# Substitutions in a minibinder against a Tumebacillus cupredoxin-like protein

The target was an EfeO-type cupredoxin-like domain-containing protein from Tumebacillus.

Target sequence: MNYRRCRNWLLGATVVLFAAALTAPDYVRAETQTYTHTAHIAEKKAEPKQEFWIVTNEIKSAAKDGVPEMEVYRWDPGFLVVQRGKPVALHFYGVKGKSHPFEIQGLGIKGDVQKGKVTTVTFTPDQAGTFPVVCLTHPTINQNGPMIGYLRVED

Starting binder: MRRLEANGKVFEYLEYLDDGRPESATAYFNGRQAAVELLDDDTARLPYFDEDGEPVIEDAPFRILN

This is the structural model for those sequences.
């Protein structure tokens, strides 16, 4: 069992999911959906929102001087900082590459980012540290990677 | 830094080509992280956070600013 939490805030969204609360399982289930405004905000606490767009990007370099052509996917931005104990929402949007199954290793979070679609992960990190965001299909240069980003959770 | 305008909004980006088009999708709108994807020569797709802080995606005609 592999994704641990899900939560939605869209009004008029189709579908979905599953949130777990935090969760019995080891990972948070990502959600794919069409956006409409959802205003489920409990104003009971002045907690800062930690929300980010992350896109899939691609860097190409031409072959020259004995170096072969290289094509590398990346998460963009590739490094994010969040505070421990406060809610985080990561909105992945697929720009380059057909799909990117991914993990945030050490936090038990898994998902998949498909071209032209949004995949949203919500969670509240309870461990400080630096956690790699890894695409499972692009781990090495020979597989158009390494497609690795980092989420830093600070106290 | 270069900028583009779409639907009355200005998006800023640090990585760009010689003609000013964004080289990567990462951008900023009102100082907050956003993205720009050029769908074709005339239309951009723009994930951003609106003035209420909500995530939004819009498609709009764009132009590159100086």
């Amino acid at each position: 069992m592999n994704y641990r939490r899900c939560r939605n805030w869209l009004l008029g969204a189709t579908v979905v999911l599953f949130a777990a609360a935090l969760t019995a399982p080891d990972y948070v289930r990502a959600e794919t959906q069409t956006y409409t405004h959802t205003a489920h905000i409990a104003e009971k606490k002045a907690e800062p929102k930690q929300e980010f767009w992350i896109v899939t990007n691609e860097i190409k370099s031409a072959a020259k001087d004995g170096v072969p052509e290289m094509e590398v996917y990346r998460w963009d931005p590739g490094f994010l900082v969040v505070q421990r104990g406060k809610p985080v929402a990561l909105h992945f949007y697929g720009v380059k590459g057909k799909s990117h199954p991914f993990e945030i290793q050490g936090l038990g979070i898994k998902g998949d980012v498909q071209k032209g679609k949004v995949t949203t992960v919500t969670f509240t990190p309870d461990q400080a540290g630096t956690f790699p965001v890894v695409c499972l299909t692009h781990p090495t240069i020979n597989q158009n990677g390494p497609m690795i980003g980092y989420l830093r959770v600070e106290d | 830094m270069r900028r583009l305008e779409a639907n009355g909004k200005v998006f800023e980006y640090l990585e760009y080509l010689d003609d000013g088009r964004p080289e990567s999708a990462t951008a900023y709108f009102n100082g907050r992280q956003a993205a720009v994807e050029l769908l074709d020569d005339d239309t951009a797709r723009l994930p951003y956070f609106d003035e209420d802080g909500e995530p939004v995606i819009e498609d709009a005609p764009f132009r590159i600013l100086n």

All structures and binding outcomes here are predictions drawn from modelled interfaces, not measurements.

## Binder strands 5 and 3 and an adjoining loop

Round 1 put leucine in place of the binder's Tyr48, on strand 5. Relative to the baseline (the best design so far), predicted affinity was greatly lowered. Tyr48 had formed a backbone hydrogen bond to target Trp53, whereas the variant could not be placed reliably. Leucine has the same backbone groups, so that bond alone did not explain the loss.

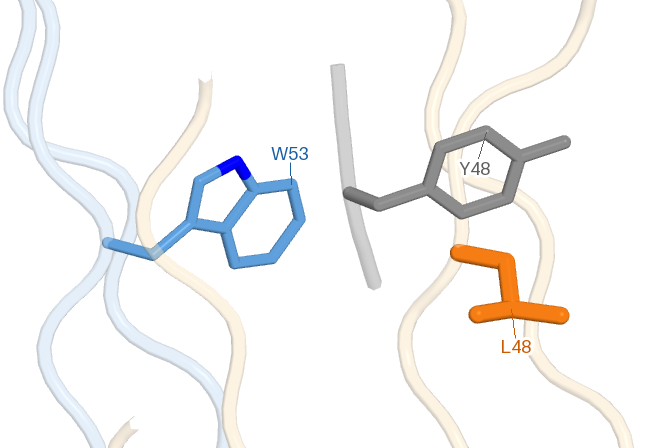
Leucine in place of Tyr48 near target Trp53, with the old side chain gray, the new one orange and the target blue. Each close-up shows one of several predicted models, with close polar atoms joined by dashes; the discussion ignores those that don't recur across predictions.

Round 2 placed tyrosine at the loop residue Ser24, and predicted binding moved upward. Serine had only grazed target Asn57 and Arg74. In a shifted pose, tyrosine lay against target Asn57 and Ile59, and binder Gln33 reached target Pro77. The ring probably covered surface that serine was too short to reach. This variant became the baseline.

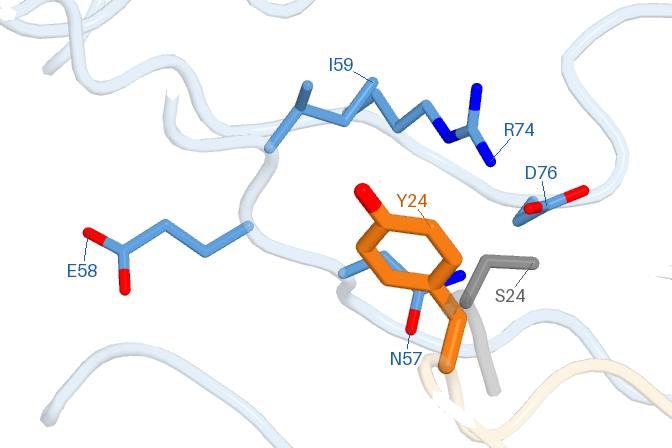
Tyrosine in place of Ser24, with target Asn57, Ile59 and Arg74.

In round 3, the prediction for leucine in place of Phe29, on strand 3, was essentially no change. Neither side chain made lasting contact with the target, although the pose shifted and binder Arg32 lost its hydrogen bond to the backbone of target Glu51. The baseline was kept.

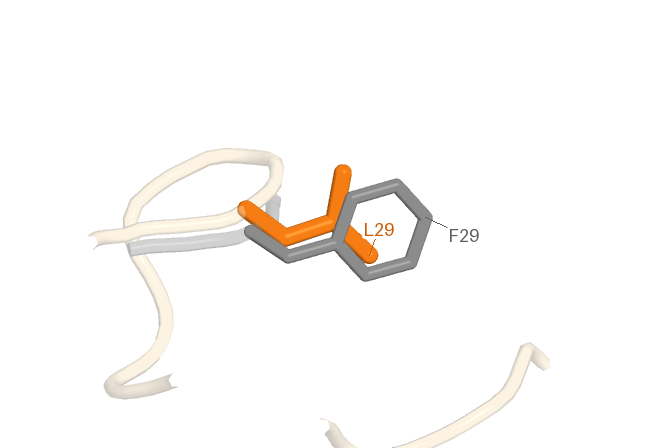
Leucine in place of Phe29, with no target residue close enough to draw.

## Around target Tyr93, Asn57 and Trp53

With glutamate in place of Pro47 on strand 5, round 4 gave a far inferior predicted binder. Proline had rested against target Trp53 and Tyr93. In a different pose, glutamate hydrogen-bonded to Tyr93 and touched target Val95 but left Trp53. A charged group probably suited this aromatic surface poorly.

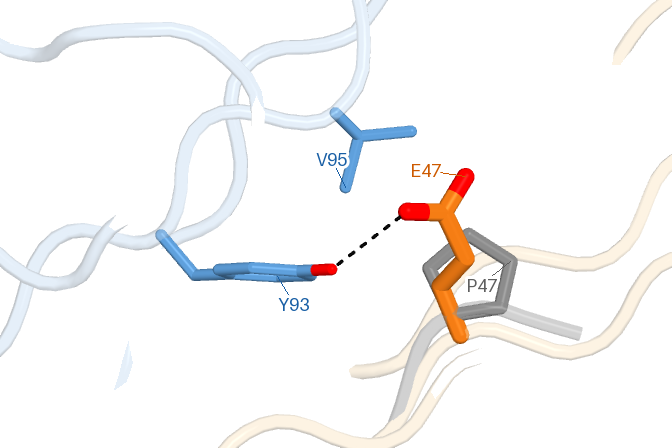
Glutamate in place of Pro47, with target Tyr93 and Val95 and the old binder laid onto the new pose.

Round 5 put valine in place of Thr26, on strand 3, and predicted affinity fell sharply. Threonine had hydrogen-bonded to target Asn57 and Asp76. Valine, similar in shape but lacking the hydroxyl, kept only packing against Asp76, suggesting that this polar patch needed a polar partner. Binder Tyr24 and Ala25 also lost contacts as the pose shifted.

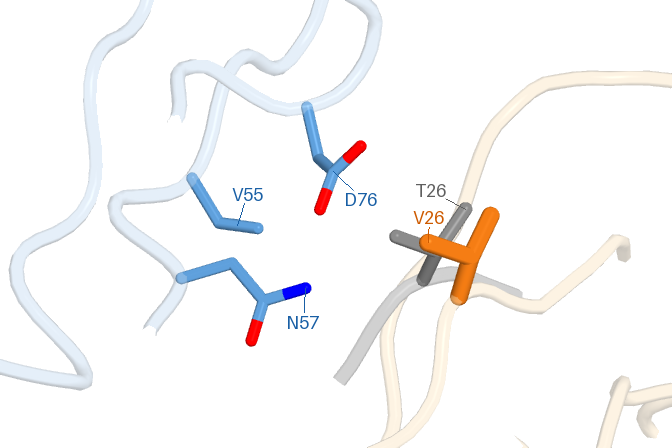
Valine in place of Thr26, with target Val55, Asn57 and Asp76.

Round 6 combined serine in place of Val56 with leucine in place of Glu58, both on strand 6, and predicted binding went down. Valine's packing on target His40 gave way to a glancing contact with target Trp53, and leucine lost glutamate's faint contact with target His37. Binder Tyr24 traded target Ile59 for other partners, while binder Ala25 lost its contacts. Neither substitution was isolated.

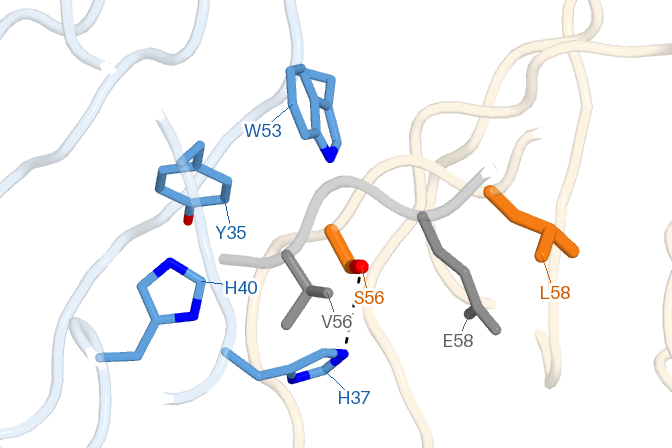
Serine in place of Val56 and leucine in place of Glu58, with target His37, His40 and Trp53.

In round 7, valine in place of the loop residue Ala25 and tyrosine in place of Glu37, on strand 4, brought a large predicted loss. Valine touched target Val55, Asn57 and Asp76 but lacked alanine's backbone hydrogen bond to Asn57. Tyrosine kept glutamate's packing on target Tyr93 and Val95 without its hydrogen bond to Tyr93. The added bulk may have displaced these polar contacts, though either substitution could have been responsible.

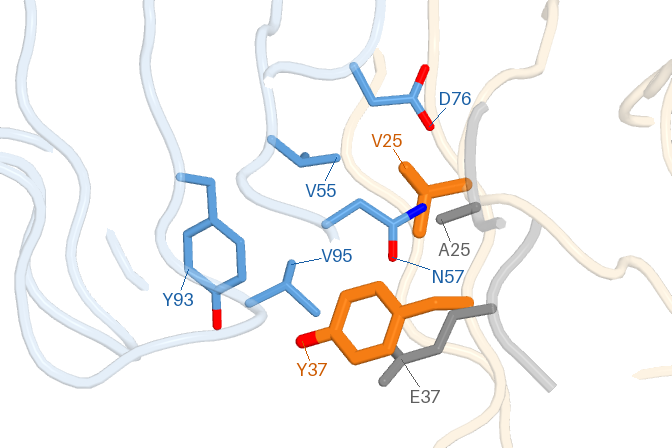
Valine in place of Ala25 and tyrosine in place of Glu37, with target Asn57, Asp76, Tyr93 and Val95.

With tyrosine in place of Arg45 on strand 5, the round 8 binder was predicted to be much weaker. Arginine had lain against target Tyr93, which the new ring scarcely reached, and binder Ala25 and Ile57 lost contacts as the pose shifted. A long, flexible side chain may have fitted here more easily.

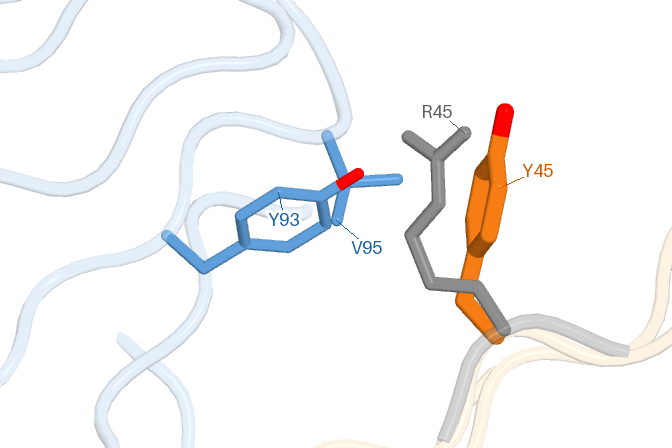
Tyrosine in place of Arg45, with target Tyr93 and Val95 and the old binder laid onto the new pose.

## Binder strands 4 to 6

Round 9 put alanine in place of Gly53, on strand 6, which lowered predicted affinity. Both residues merely brushed target Glu51, although binder Ile57 lost its contact with target Tyr35. The local contacts offered no clear explanation; the backbone may have needed glycine's flexibility.

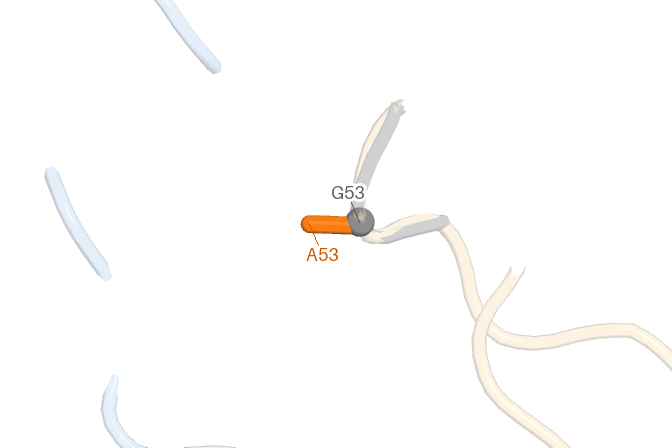
Alanine in place of Gly53, with the old binder laid onto the new pose and no target residue close enough to draw.

Round 10 tested arginine in place of Glu37, and predicted binding dropped steeply. Arginine still touched target Tyr93 but lost the hydrogen bond to it and the packing on target Val95. It also brought a positive charge close to target Lys115, so repulsion probably added to the cost of the missing bond.

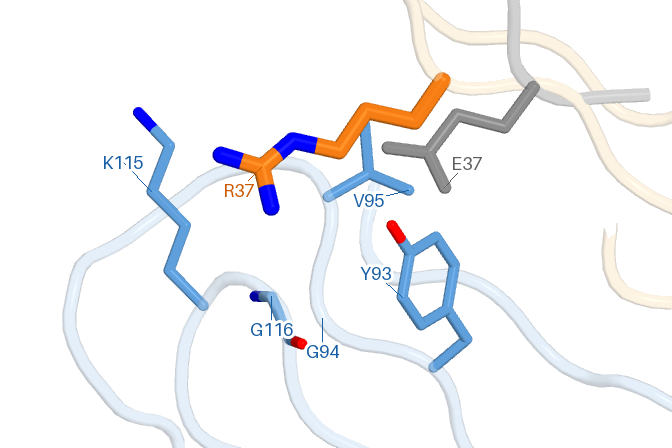
Arginine in place of Glu37, with target Tyr93, Val95 and Lys115.

In round 11, leucine in place of Phe49, on strand 5, registered as a large predicted loss. Phenylalanine had spanned target Glu51, Phe52 and Trp53, while the variant had no dependable pose. The flat ring probably fitted this partly aromatic patch in a way that leucine could not.

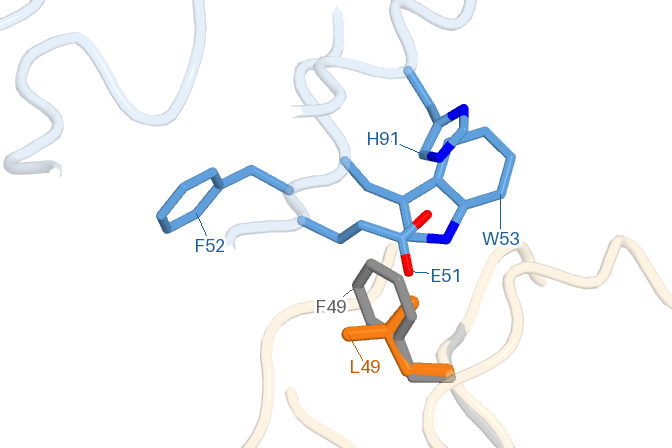
Leucine in place of Phe49, laid onto the earlier design's pose, with target Glu51, Phe52 and Trp53.

With glutamate in place of Gln33 and valine in place of Ala35, both on strand 4, round 12 yielded a far poorer predicted binder. Glutamine's packing on target Pro77 dwindled to a light touch, while valine met target Val55 more fully than alanine had. Binder Glu23 gained a salt bridge to target Lys96, but binder Tyr24 left target Ile59 and binder Ala25 lost its contacts. The two substitutions' effects could not be separated.

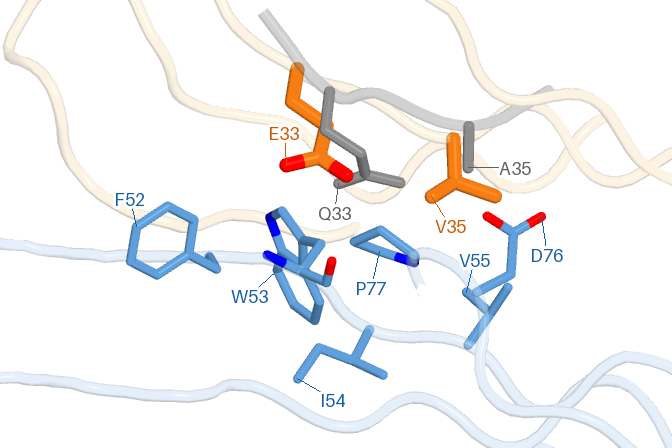
Glutamate in place of Gln33 and valine in place of Ala35, with target Trp53, Val55 and Pro77.

Round 13 paired phenylalanine in place of Glu37 with lysine in place of Phe49, and predicted affinity was greatly reduced. No reliable pose emerged. The pair removed both a hydrogen-bond partner for target Tyr93 and the ring beside target Trp53, and either could have mattered.

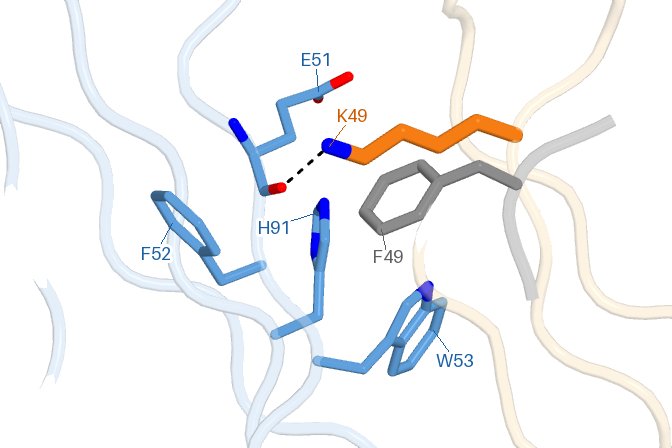
Lysine in place of Phe49, with target Glu51, Phe52 and Trp53.

Round 14 introduced glutamine in place of Arg45 and tryptophan in place of Phe49, and predicted binding turned sharply downward. The model again found no convincing pose. Glutamine may have been too short for target Tyr93, or tryptophan too large for phenylalanine's site, but neither was tested alone.

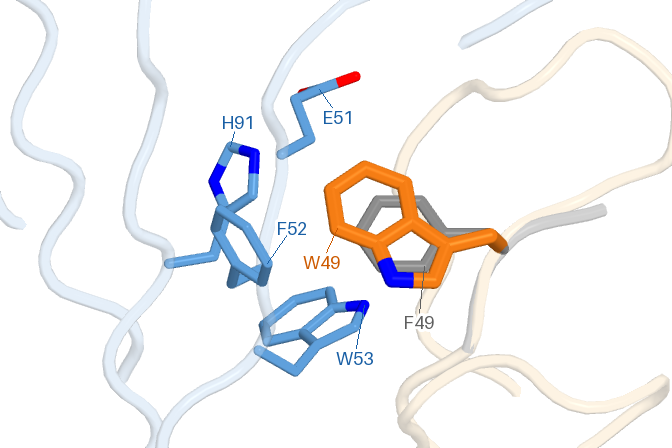
Tryptophan in place of Phe49, laid onto the earlier design's pose, with target Glu51, Phe52 and Trp53.

## The face around target Trp53

In round 15, serine in place of the loop residue Leu14 and methionine in place of Pro47 produced a predicted gain. Position 14 had no stable target contact before or after. Methionine, in a shifted pose, packed against target Trp53 and Tyr93 as proline had. Its flexible, nonpolar chain may have fitted those rings better, unlike the glutamate of round 4, but an indirect effect of serine could not be excluded. Both substitutions entered the baseline.

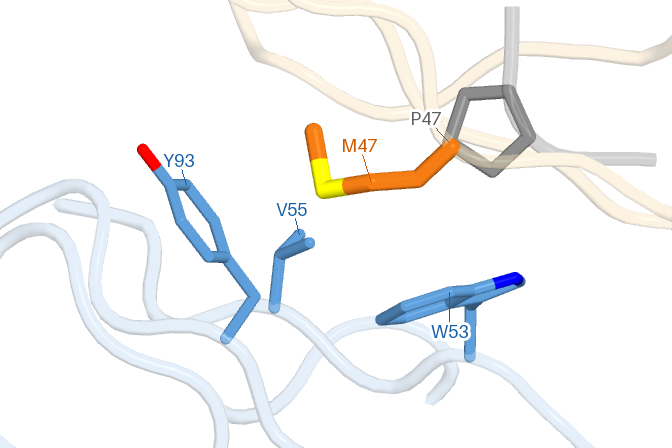
Methionine in place of Pro47, with target Trp53, Val55 and Tyr93.

With leucine in place of Gln33, round 16 gave a much weaker predicted binder. In this baseline, glutamine had hydrogen-bonded to the backbone of target Trp53 and packed against it and target Pro77. Leucine kept only the Trp53 packing. As the pose shifted, binder Arg32 and Glu37 lost hydrogen bonds, although Glu37 gained a salt bridge to target Lys115. Glutamine's neutral amide probably helped to position the strand.

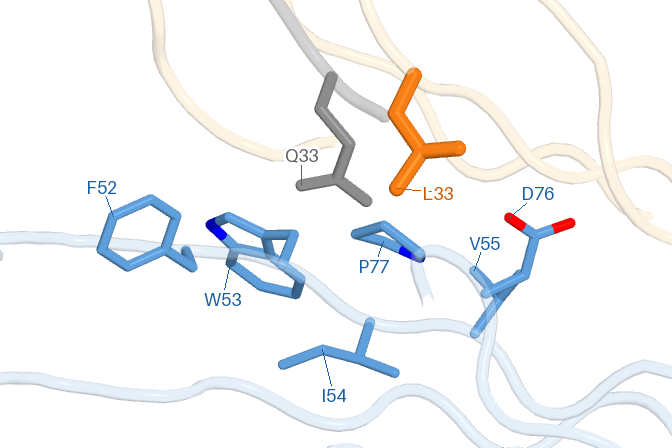
Leucine in place of Gln33, with target Phe52, Trp53 and Pro77.

## The whole interface

The best design, from round 15, carried Ser14, Tyr24 and Met47 and was predicted to bind far better than the starting design, with a confidently modelled interface.

Final binder: MRRLEANGKVFEYSEYLDDGRPEYATAYFNGRQAAVELLDDDTARLMYFDEDGEPVIEDAPFRILN

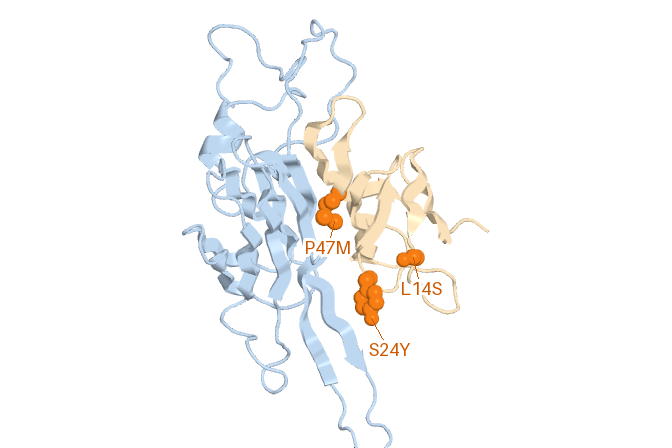
The final complex, with the target pale blue, the binder pale orange and side chains that differ from the start as orange spheres.

The predictions favored nonpolar cover for the target's Trp53 and Tyr93. Binder Met47 and Ile57 met both rings, Pro55 and Phe49 lay against Trp53, and the long side chain of Arg45 lay against Tyr93. A second patch, target Asn57 and Ile59, favored tyrosine over serine at binder position 24.

Around this packing, the models favored specific polar partners: binder Thr26 and the Ala25 backbone for target Asn57, binder Glu37 for target Tyr93, and binder Gln33 for the backbone of target Trp53. Binder Tyr48 and Arg32 added hydrogen bonds to target Trp53 and the Glu51 backbone, respectively, and binder Glu15 formed a salt bridge with target Arg74.

The predictions argued against nonpolar replacements for binder Thr26 or Gln33, negative charge at position 47, and positive charge at position 37 near target Lys115. They also disfavored leucine at position 48 or 49, tyrosine at 45 and alanine at 53.